Mutations in a helical minibinder against an Enterococcus CPBP metalloprotease

A surface made mostly of aromatic and aliphatic side chains offers few polar groups to orient a partner, so a binder has to recognize it largely by shape. This is the problem posed by a mainly helical site on a CPBP family intramembrane metalloprotease from Enterococcus. The starting design is an 81-residue minibinder that meets the site with two helices. Nothing here is measured: structures and outcomes alike are computed predictions.

Target sequence: MLSYLLFNQGIEINDASFTWFSIVNALIFAPFTEEIVNRFCLIWLNHSSILKYATLFLSSVLFSIGHQTVLSSNFYMFWTYIILGLCLGYIYIKTENIWYSITVHFAYNFIVMLVLLY

Starting binder sequence: GPEEERRRRYRQAQIRFFMYTVLFRAELALDAGDEAARLYALGLDGLARRARAAGDPELAEEIEEEAARVRRELERLRRRR

Modelled complex:
């Protein structure tokens, strides 16, 4: 179940879709772990500009293809996740502080959640 | 000096905390047989690189061992399927 939330984004059919676990995962755990892997781990911050921005691009692609459940339902989200990944990675590069990209990711997911409720 | 030492200890503690976070997600992926485990192993490789840069080669080796374990376990699960 939880691994699907990183790459399948909660597509499993069960009664738990709006449980406290789903909310905590979507707002806190998933953005936290996604930013650690895709930005802190994958972006080569203290290297030449070419390597830094090349790893930004690669991490954004990996971030997008990791949302397989959403992509299978709406492939246009591939581009949406690429853009989000580039924005989050750029914020990380410019601030050199992973906590800024984590916070922005949380805010994005929070706004999306509010929109989906209404 | 003491300020540099404090910053080094903070970076090392942060990396260890992030290692546990990534490992937790990796174990969940392995339990589900999910290929996402490979991405988490890639993340651990990057985390080991940062540990070496922070001056903690022992932590880097620990992270590298965990990444190797995740890859071996994923390959074992793939062969059984």
């Amino acid at each position: 179940m939880l691994s699907y939330l990183l790459f399948n984004q909660g597509i499993e059919i069960n009664d738990a879709s709006f449980t406290w676990f789903s909310i905590v995962n979507a707002l806190i755990f998933a953005p936290f772990t996604e930013e650690i892997v895709n930005r802190f781990c994958l972006i080569w911050l203290n290297h030449s500009s070419i390597l830094k921005y090349a790893t930004l691009f690669l991490s954004s692609v990996l971030f997008s293809i990791g949302h397989q459940t959403v992509l299978s339902s709406n492939f246009y989200m591939f581009w949406t996740y690429i853009i989000l990944g580039l924005c989050l990675g750029y914020i990380y590069i410019k601030t050199e502080n992973i906590w800024y990209s984590i916070t922005v990711h949380f805010a994005y997911n929070f706004i999306v959640m509010l929109v989906l409720l209404y | 000096g003491p300020e540099e030492e404090r910053r080094r200890r903070y970076r090392q503690a942060q990396i260890r905390f992030f290692m546990y976070t990534v490992l937790f997600r990796a174990e969940l992926a392995l339990d589900a047989g999910d290929e996402a485990a490979r991405l988490y192993a890639l993340g651990l490789d990057g985390l080991a690189r940062r540990a070496r840069a922070a001056g903690d080669p022992e932590l880097a080796e620990e992270i590298e061992e965990e990444a190797a374990r995740v890859r071996r376990e994923l390959e074992r699960l793939r062969r059984r399927r």

Each step applies mutations to the baseline, meaning the best binder so far, and is compared with it.

Step 1. Once L28E and G43A are introduced, the binder is predicted to bind more tightly. In binder helix 2, Gly43 only grazes target Val37 and Cys41, whereas alanine packs against both, and binder Arg25 gains a hydrogen bond to target Thr33. Position 28, in helix 1, has no steady target contact before or after. The added methyl group plausibly fills a small hydrophobic gap and stabilizes the helix, although neither mutation is tested alone. Both are carried forward.

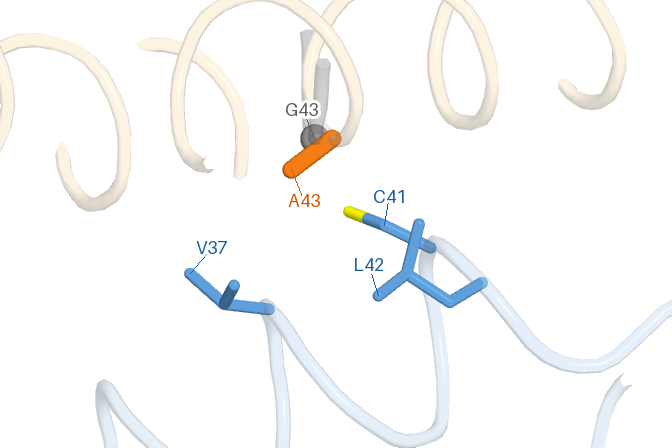
Binder mutation G43A is shown with the old side chain in gray, the new one in orange, and target Val37, Cys41 and Leu42 in blue. Only one of the repeated predictions is pictured each time, with dashes for its possible hydrogen bonds; the discussion ignores those that don't recur across predictions.

Step 2. With G46A and R49S, both in helix 2, the binder is expected to bind less tightly. Ala46 firms up a marginal contact with target Cys41, but Ser49 loses the packing of arginine against target Trp44. Elsewhere, binder Leu39 gains target Leu42 while binder Ile15 loses target Phe40. Serine is probably too short to cover the indole ring, a loss that may outweigh the new packing. The baseline is unchanged.

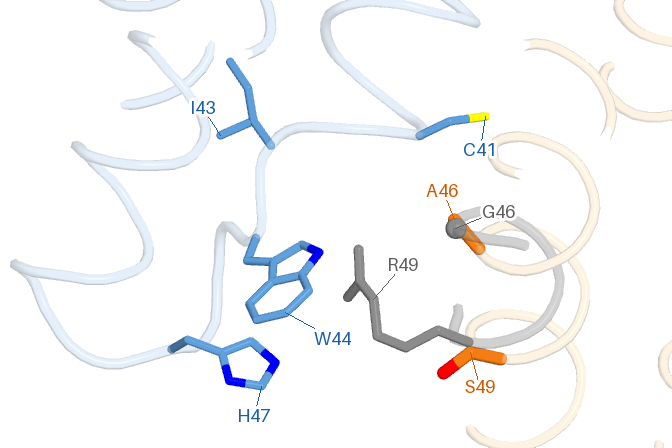
R49S and G46A are shown with target Cys41, Ile43, Trp44 and His47.

Step 3. Between the baseline and the Q14Y/T21F variant, the better predicted binder is the baseline, by a wide margin. In helix 1, Gln14 brushes target Phe40 and Trp99, while tyrosine packs against Trp99 alone. Phe21 meets the same target residues as threonine: Phe32, Thr33 and Ile36. These contacts do not explain so large a decline, though the added rings may be too bulky for a close fit. Neither mutation is kept.

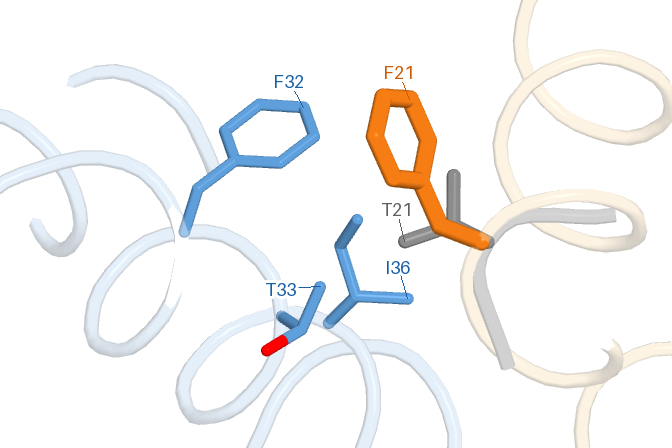
T21F is shown with target Phe32, Thr33 and Ile36.

Step 4. Together, V22P and R49V push predicted binding sharply downward. In the baseline, Val22 of helix 1 lightly touches target Ile36, Val37 and Cys41, and binder Arg49 lies against target Trp44. The variant cannot be placed reliably on the target, so its contacts are unknown. Proline lacks a backbone NH and may distort helix 1, while valine lacks the reach of arginine. The baseline stands.

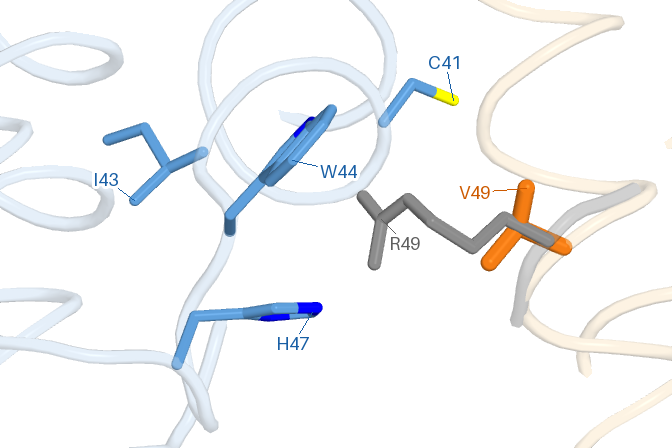
R49V is overlaid on the earlier design's pose, with target Cys41, Ile43, Trp44 and His47.

Step 5. The I15V/A43I form of the binder is modelled to grip the target far less tightly. Beforehand, Ile15 in helix 1 rests on target Phe40, and binder Ala43 sits against target Val37 and Cys41. Afterwards, no dependable binding arrangement emerges. Branched isoleucine may overfill a space that suits alanine, though shortening residue 15 could also contribute. The variant is discarded.

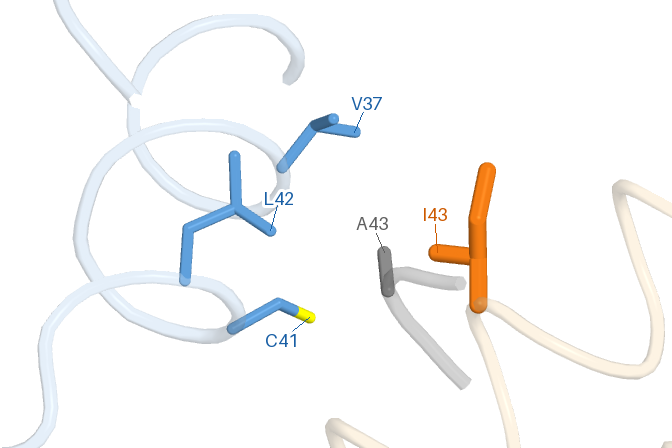
A43I is shown with target Val37, Cys41 and Leu42.

Step 6. Once V22W and L39I are made, the binder is predicted to bind far more loosely. Binder Val22 and Leu39 approach target Val37 from helices 1 and 2, respectively, but the position of the variant is too uncertain to assign new contacts. Tryptophan is much the larger change and may hold the helices off the target; altered branching at position 39 may also matter. The baseline is retained.

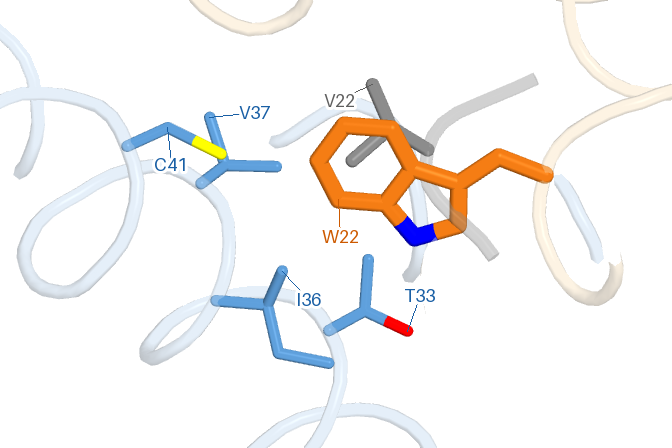
V22W is shown with target Thr33, Ile36, Val37 and Cys41.

Step 7. With A43F and R50W, the binder is expected to bind much less tightly. Arg50, in helix 2, packs against target Phe40 and hydrogen-bonds to target Tyr92 and the backbone of target Phe40 and Ile43. The variant has no well-defined placement. Tryptophan is unlikely to reproduce that network, and phenylalanine at position 43 probably crowds target Val37 and Cys41. Both mutations are dropped.

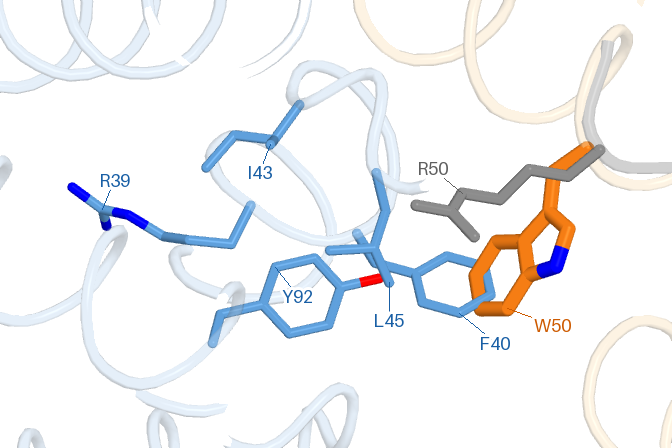
R50W is overlaid on the earlier design's pose, with target Arg39, Phe40, Ile43, Leu45 and Tyr92.

Step 8. Of the baseline and the Q14R/R50M variant, the baseline is by far the better predicted binder, and it stays. The variant yields no trustworthy complex. Arginine puts a charge where binder Gln14 skims the rings of target Phe40 and Trp99, while the methionine side chain cannot donate the hydrogen bonds of binder Arg50. Either change, or their combination, could be responsible.

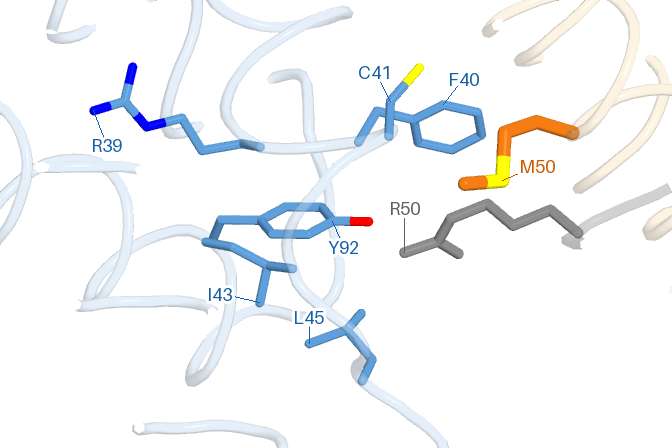
R50M is shown with target Arg39, Phe40, Ile43 and Tyr92.

Step 9. Together, A36Q and R81Q push predicted binding upward. Ala36, in helix 2, has no steady target contact, and the longer glutamine just reaches target Gly66. Residue 81, at the binder's C terminus, makes no lasting contact in either form. So light a touch does not readily explain the gain, and credit cannot be assigned to either mutation. Both enter the baseline.

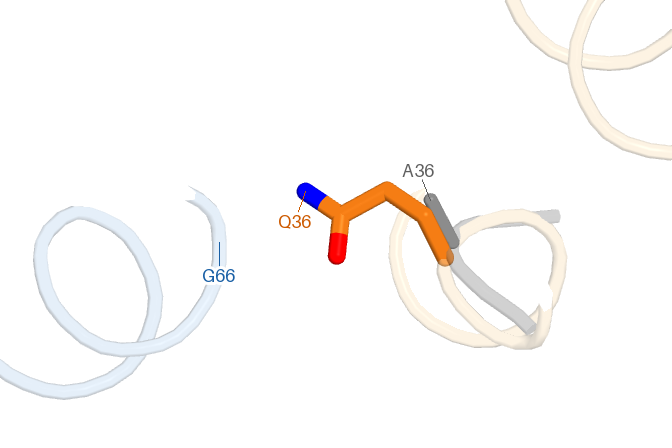
A36Q is shown with target Gly66.

Step 10. The A43H/L47K form is predicted to grip the target far less tightly. In the baseline, helix 2 presents Ala43 to target Val37 and Cys41, and Leu47 to target Phe40 and Cys41. The variant does not settle into a reliable orientation. Burying a bulkier polar ring and a charged amine against this nonpolar patch is probably costly. Neither mutation is carried forward.

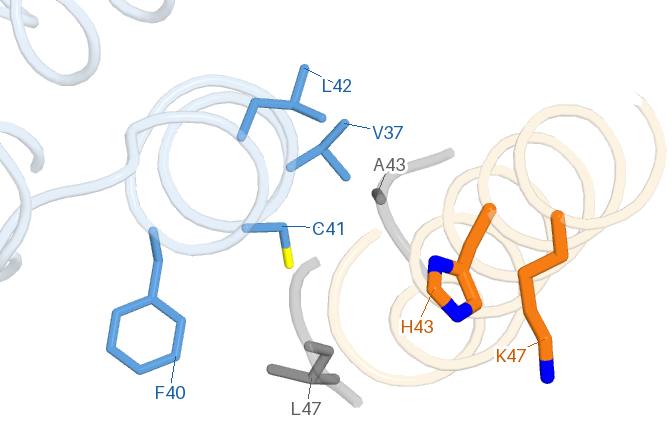
A43H and L47K are overlaid on the earlier design's pose, with target Val37, Phe40, Cys41 and Leu42.

Step 11. Once A43M and R50M are in place, the modelled binder binds far more loosely. The mutations replace the methyl group facing target Val37 and Cys41 and the arginine bonded to target Phe40, Ile43 and Tyr92; new contacts cannot be established. Methionine is flexible and hydrophobic, yet fares like isoleucine, phenylalanine and histidine at binder position 43. This suggests a size limit, although each comes with a second mutation. The baseline is unchanged.

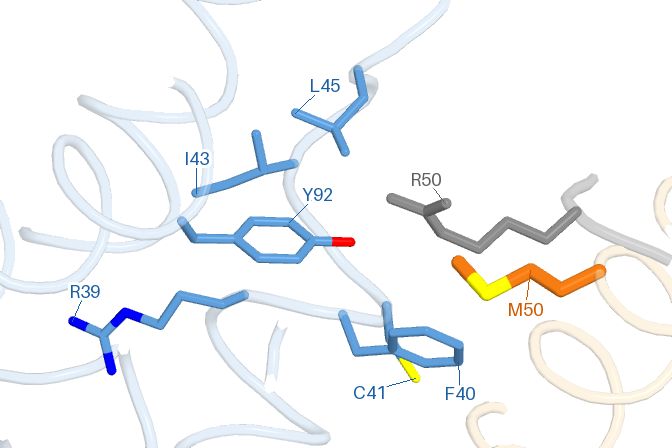
R50M is shown with target Phe40, Cys41, Ile43, Leu45 and Tyr92.

Step 12. With Q14L and T21I, the binder is expected to bind about as tightly as before. Ile21 preserves the packing against target Phe32, Thr33 and Ile36, while Leu14 keeps only a faint contact with target Trp99. Binder Tyr10 gains a hydrogen bond to that tryptophan, and binder Val22 loses its packing against target Val37. Isoleucine shares the beta branching of threonine, which may explain why it appears to fit. With no clear gain, the baseline stays.

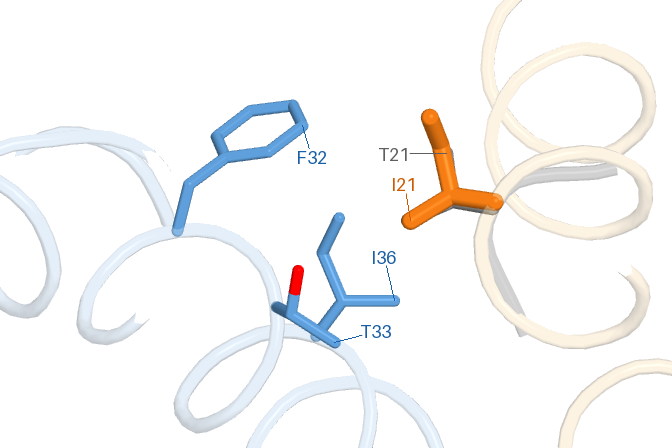
T21I is shown with target Phe32, Thr33 and Ile36.

Step 13. Between the baseline and the Y40L/R49V variant, the better predicted binder is the baseline. In helix 2, Leu40 packs against target Val37 as tyrosine does, but Val49 gives up the contact with target Trp44. Binder Arg25 and Leu39 also lose their packing against target Phe29 and Val37, respectively. As in step 2, a shorter residue 49 accompanies a decline, suggesting that reaching Trp44 matters. The variant is set aside.

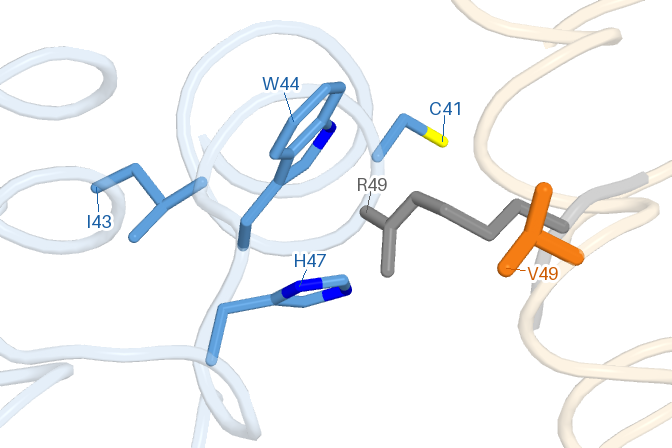
R49V is shown with target Cys41, Ile43, Trp44 and His47.

Step 14. Together, F17M and R50L leave predicted binding essentially where it is. In helix 1, Met17 loses the contact that phenylalanine makes with target Phe32. Leu50 still packs against target Phe40 but forms none of the arginine's hydrogen bonds. Binder Gln14 now also packs against Phe40, while binder Val22 loses target Val37. The Arg50 hydrogen bonds thus appear dispensable here, perhaps because packing around Phe40 compensates, so their loss alone is unlikely to explain steps 7, 8 and 11. The baseline is retained.

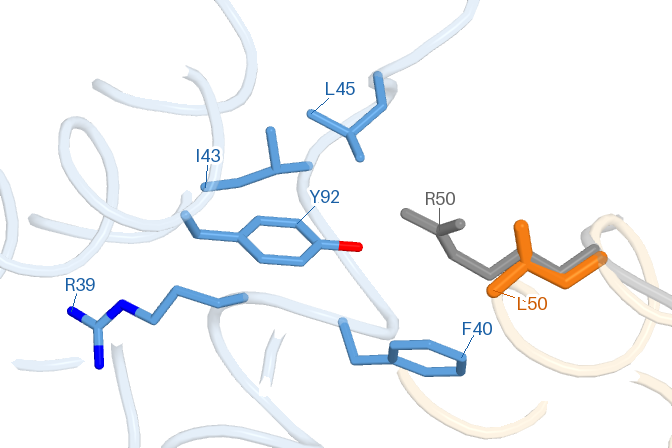
R50L is shown with target Arg39, Phe40, Ile43, Leu45 and Tyr92.

Step 15. The R25K/L47Y form is computed to grip the target much less tightly. In the baseline, Arg25 of helix 1 lies along target Phe29 and Thr33 and hydrogen-bonds to the latter, while binder Leu47 covers target Phe40 and Cys41. Where the variant sits is unresolved. Lysine keeps the charge but lacks the flat guanidinium group, and tyrosine may be too large for the leucine's space. Neither mutation is kept.

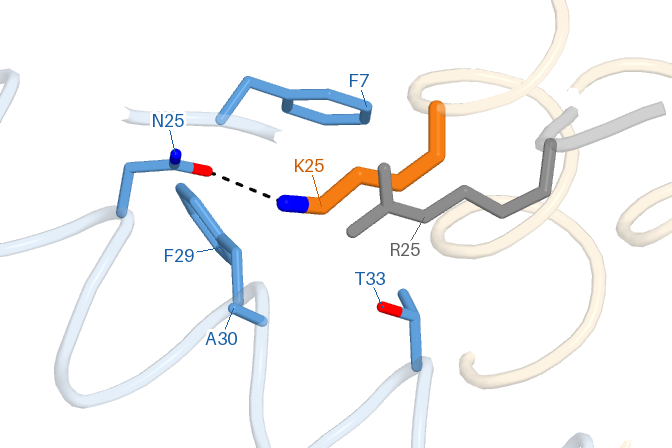
R25K is shown with target Phe7, Asn25, Phe29, Ala30 and Thr33.

Step 16. Once F18A and R50T are introduced, the binder is predicted to bind far more loosely. Phe18, in helix 1, spans target Ile36, Phe40 and Ile98, whereas alanine reaches only Phe40. Thr50 loses the arginine's hydrogen bonds and merely grazes that same ring. Binder Thr21 and Val22 also lose packing against target Phe32 and Val37, respectively, and the bond from binder Arg25 to target Thr33 disappears. Shrinking two side chains around Phe40 probably loosens the wider interface. The baseline stands.

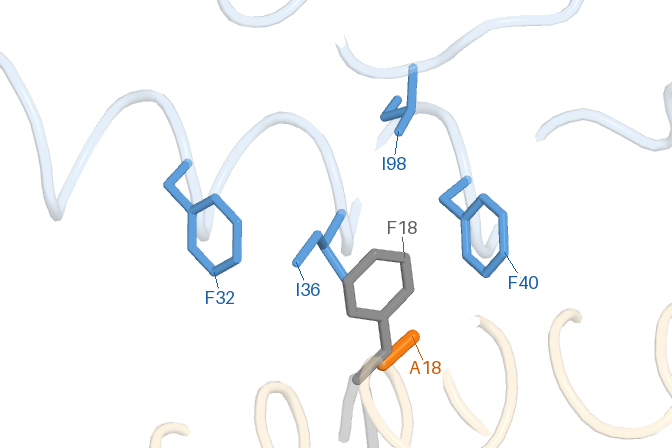
F18A is shown with target Phe32, Ile36, Phe40 and Ile98.

The best design overall comes from step 9 and carries L28E, A36Q, G43A and R81Q. It is predicted to bind far better than the starting design, and its interface is modelled with confidence.

Final binder sequence: GPEEERRRRYRQAQIRFFMYTVLFRAEEALDAGDEQARLYALALDGLARRARAAGDPELAEEIEEEAARVRRELERLRRRQ

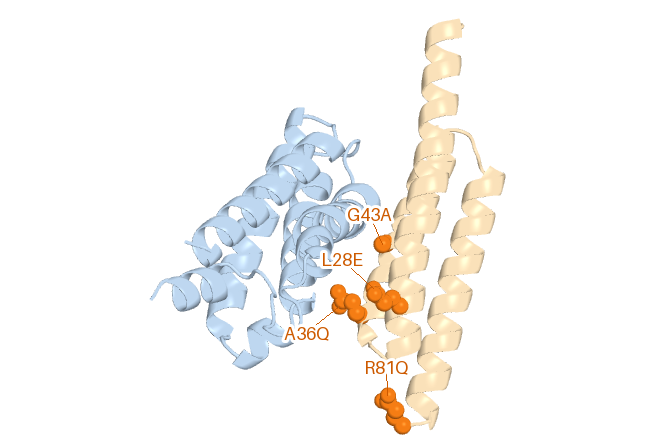
The whole final complex is shown with the target in pale blue, the binder in pale orange, and side chains that differ from the start as orange spheres.

The predictions favor a closely fitted, largely hydrophobic face across two helices. On binder helix 1, Ile15 and the aromatic Phe18 cover the region around target Phe40, a beta-branched residue at 21 meets target Phe32, Thr33 and Ile36, and Phe24 and Arg25 cover target Phe29, with the arginine also bonding to Thr33. Binder Val22, Leu39 and Tyr40 gather around target Val37. On helix 2, the favored residues are a small alanine at 43, an aliphatic leucine at 47, and a side chain at 49 long enough to reach target Trp44. Binder position 50 appears to need packing against target Phe40, supplied by arginine or, alongside F17M, by leucine.

Because the mutations come in pairs, each preference is an inference. With that limit, the predictions disfavor bulky residues at binder position 43, phenylalanine at 21, proline or tryptophan at 22, lysine or tyrosine at 47, and short side chains at 18, 49 and 50.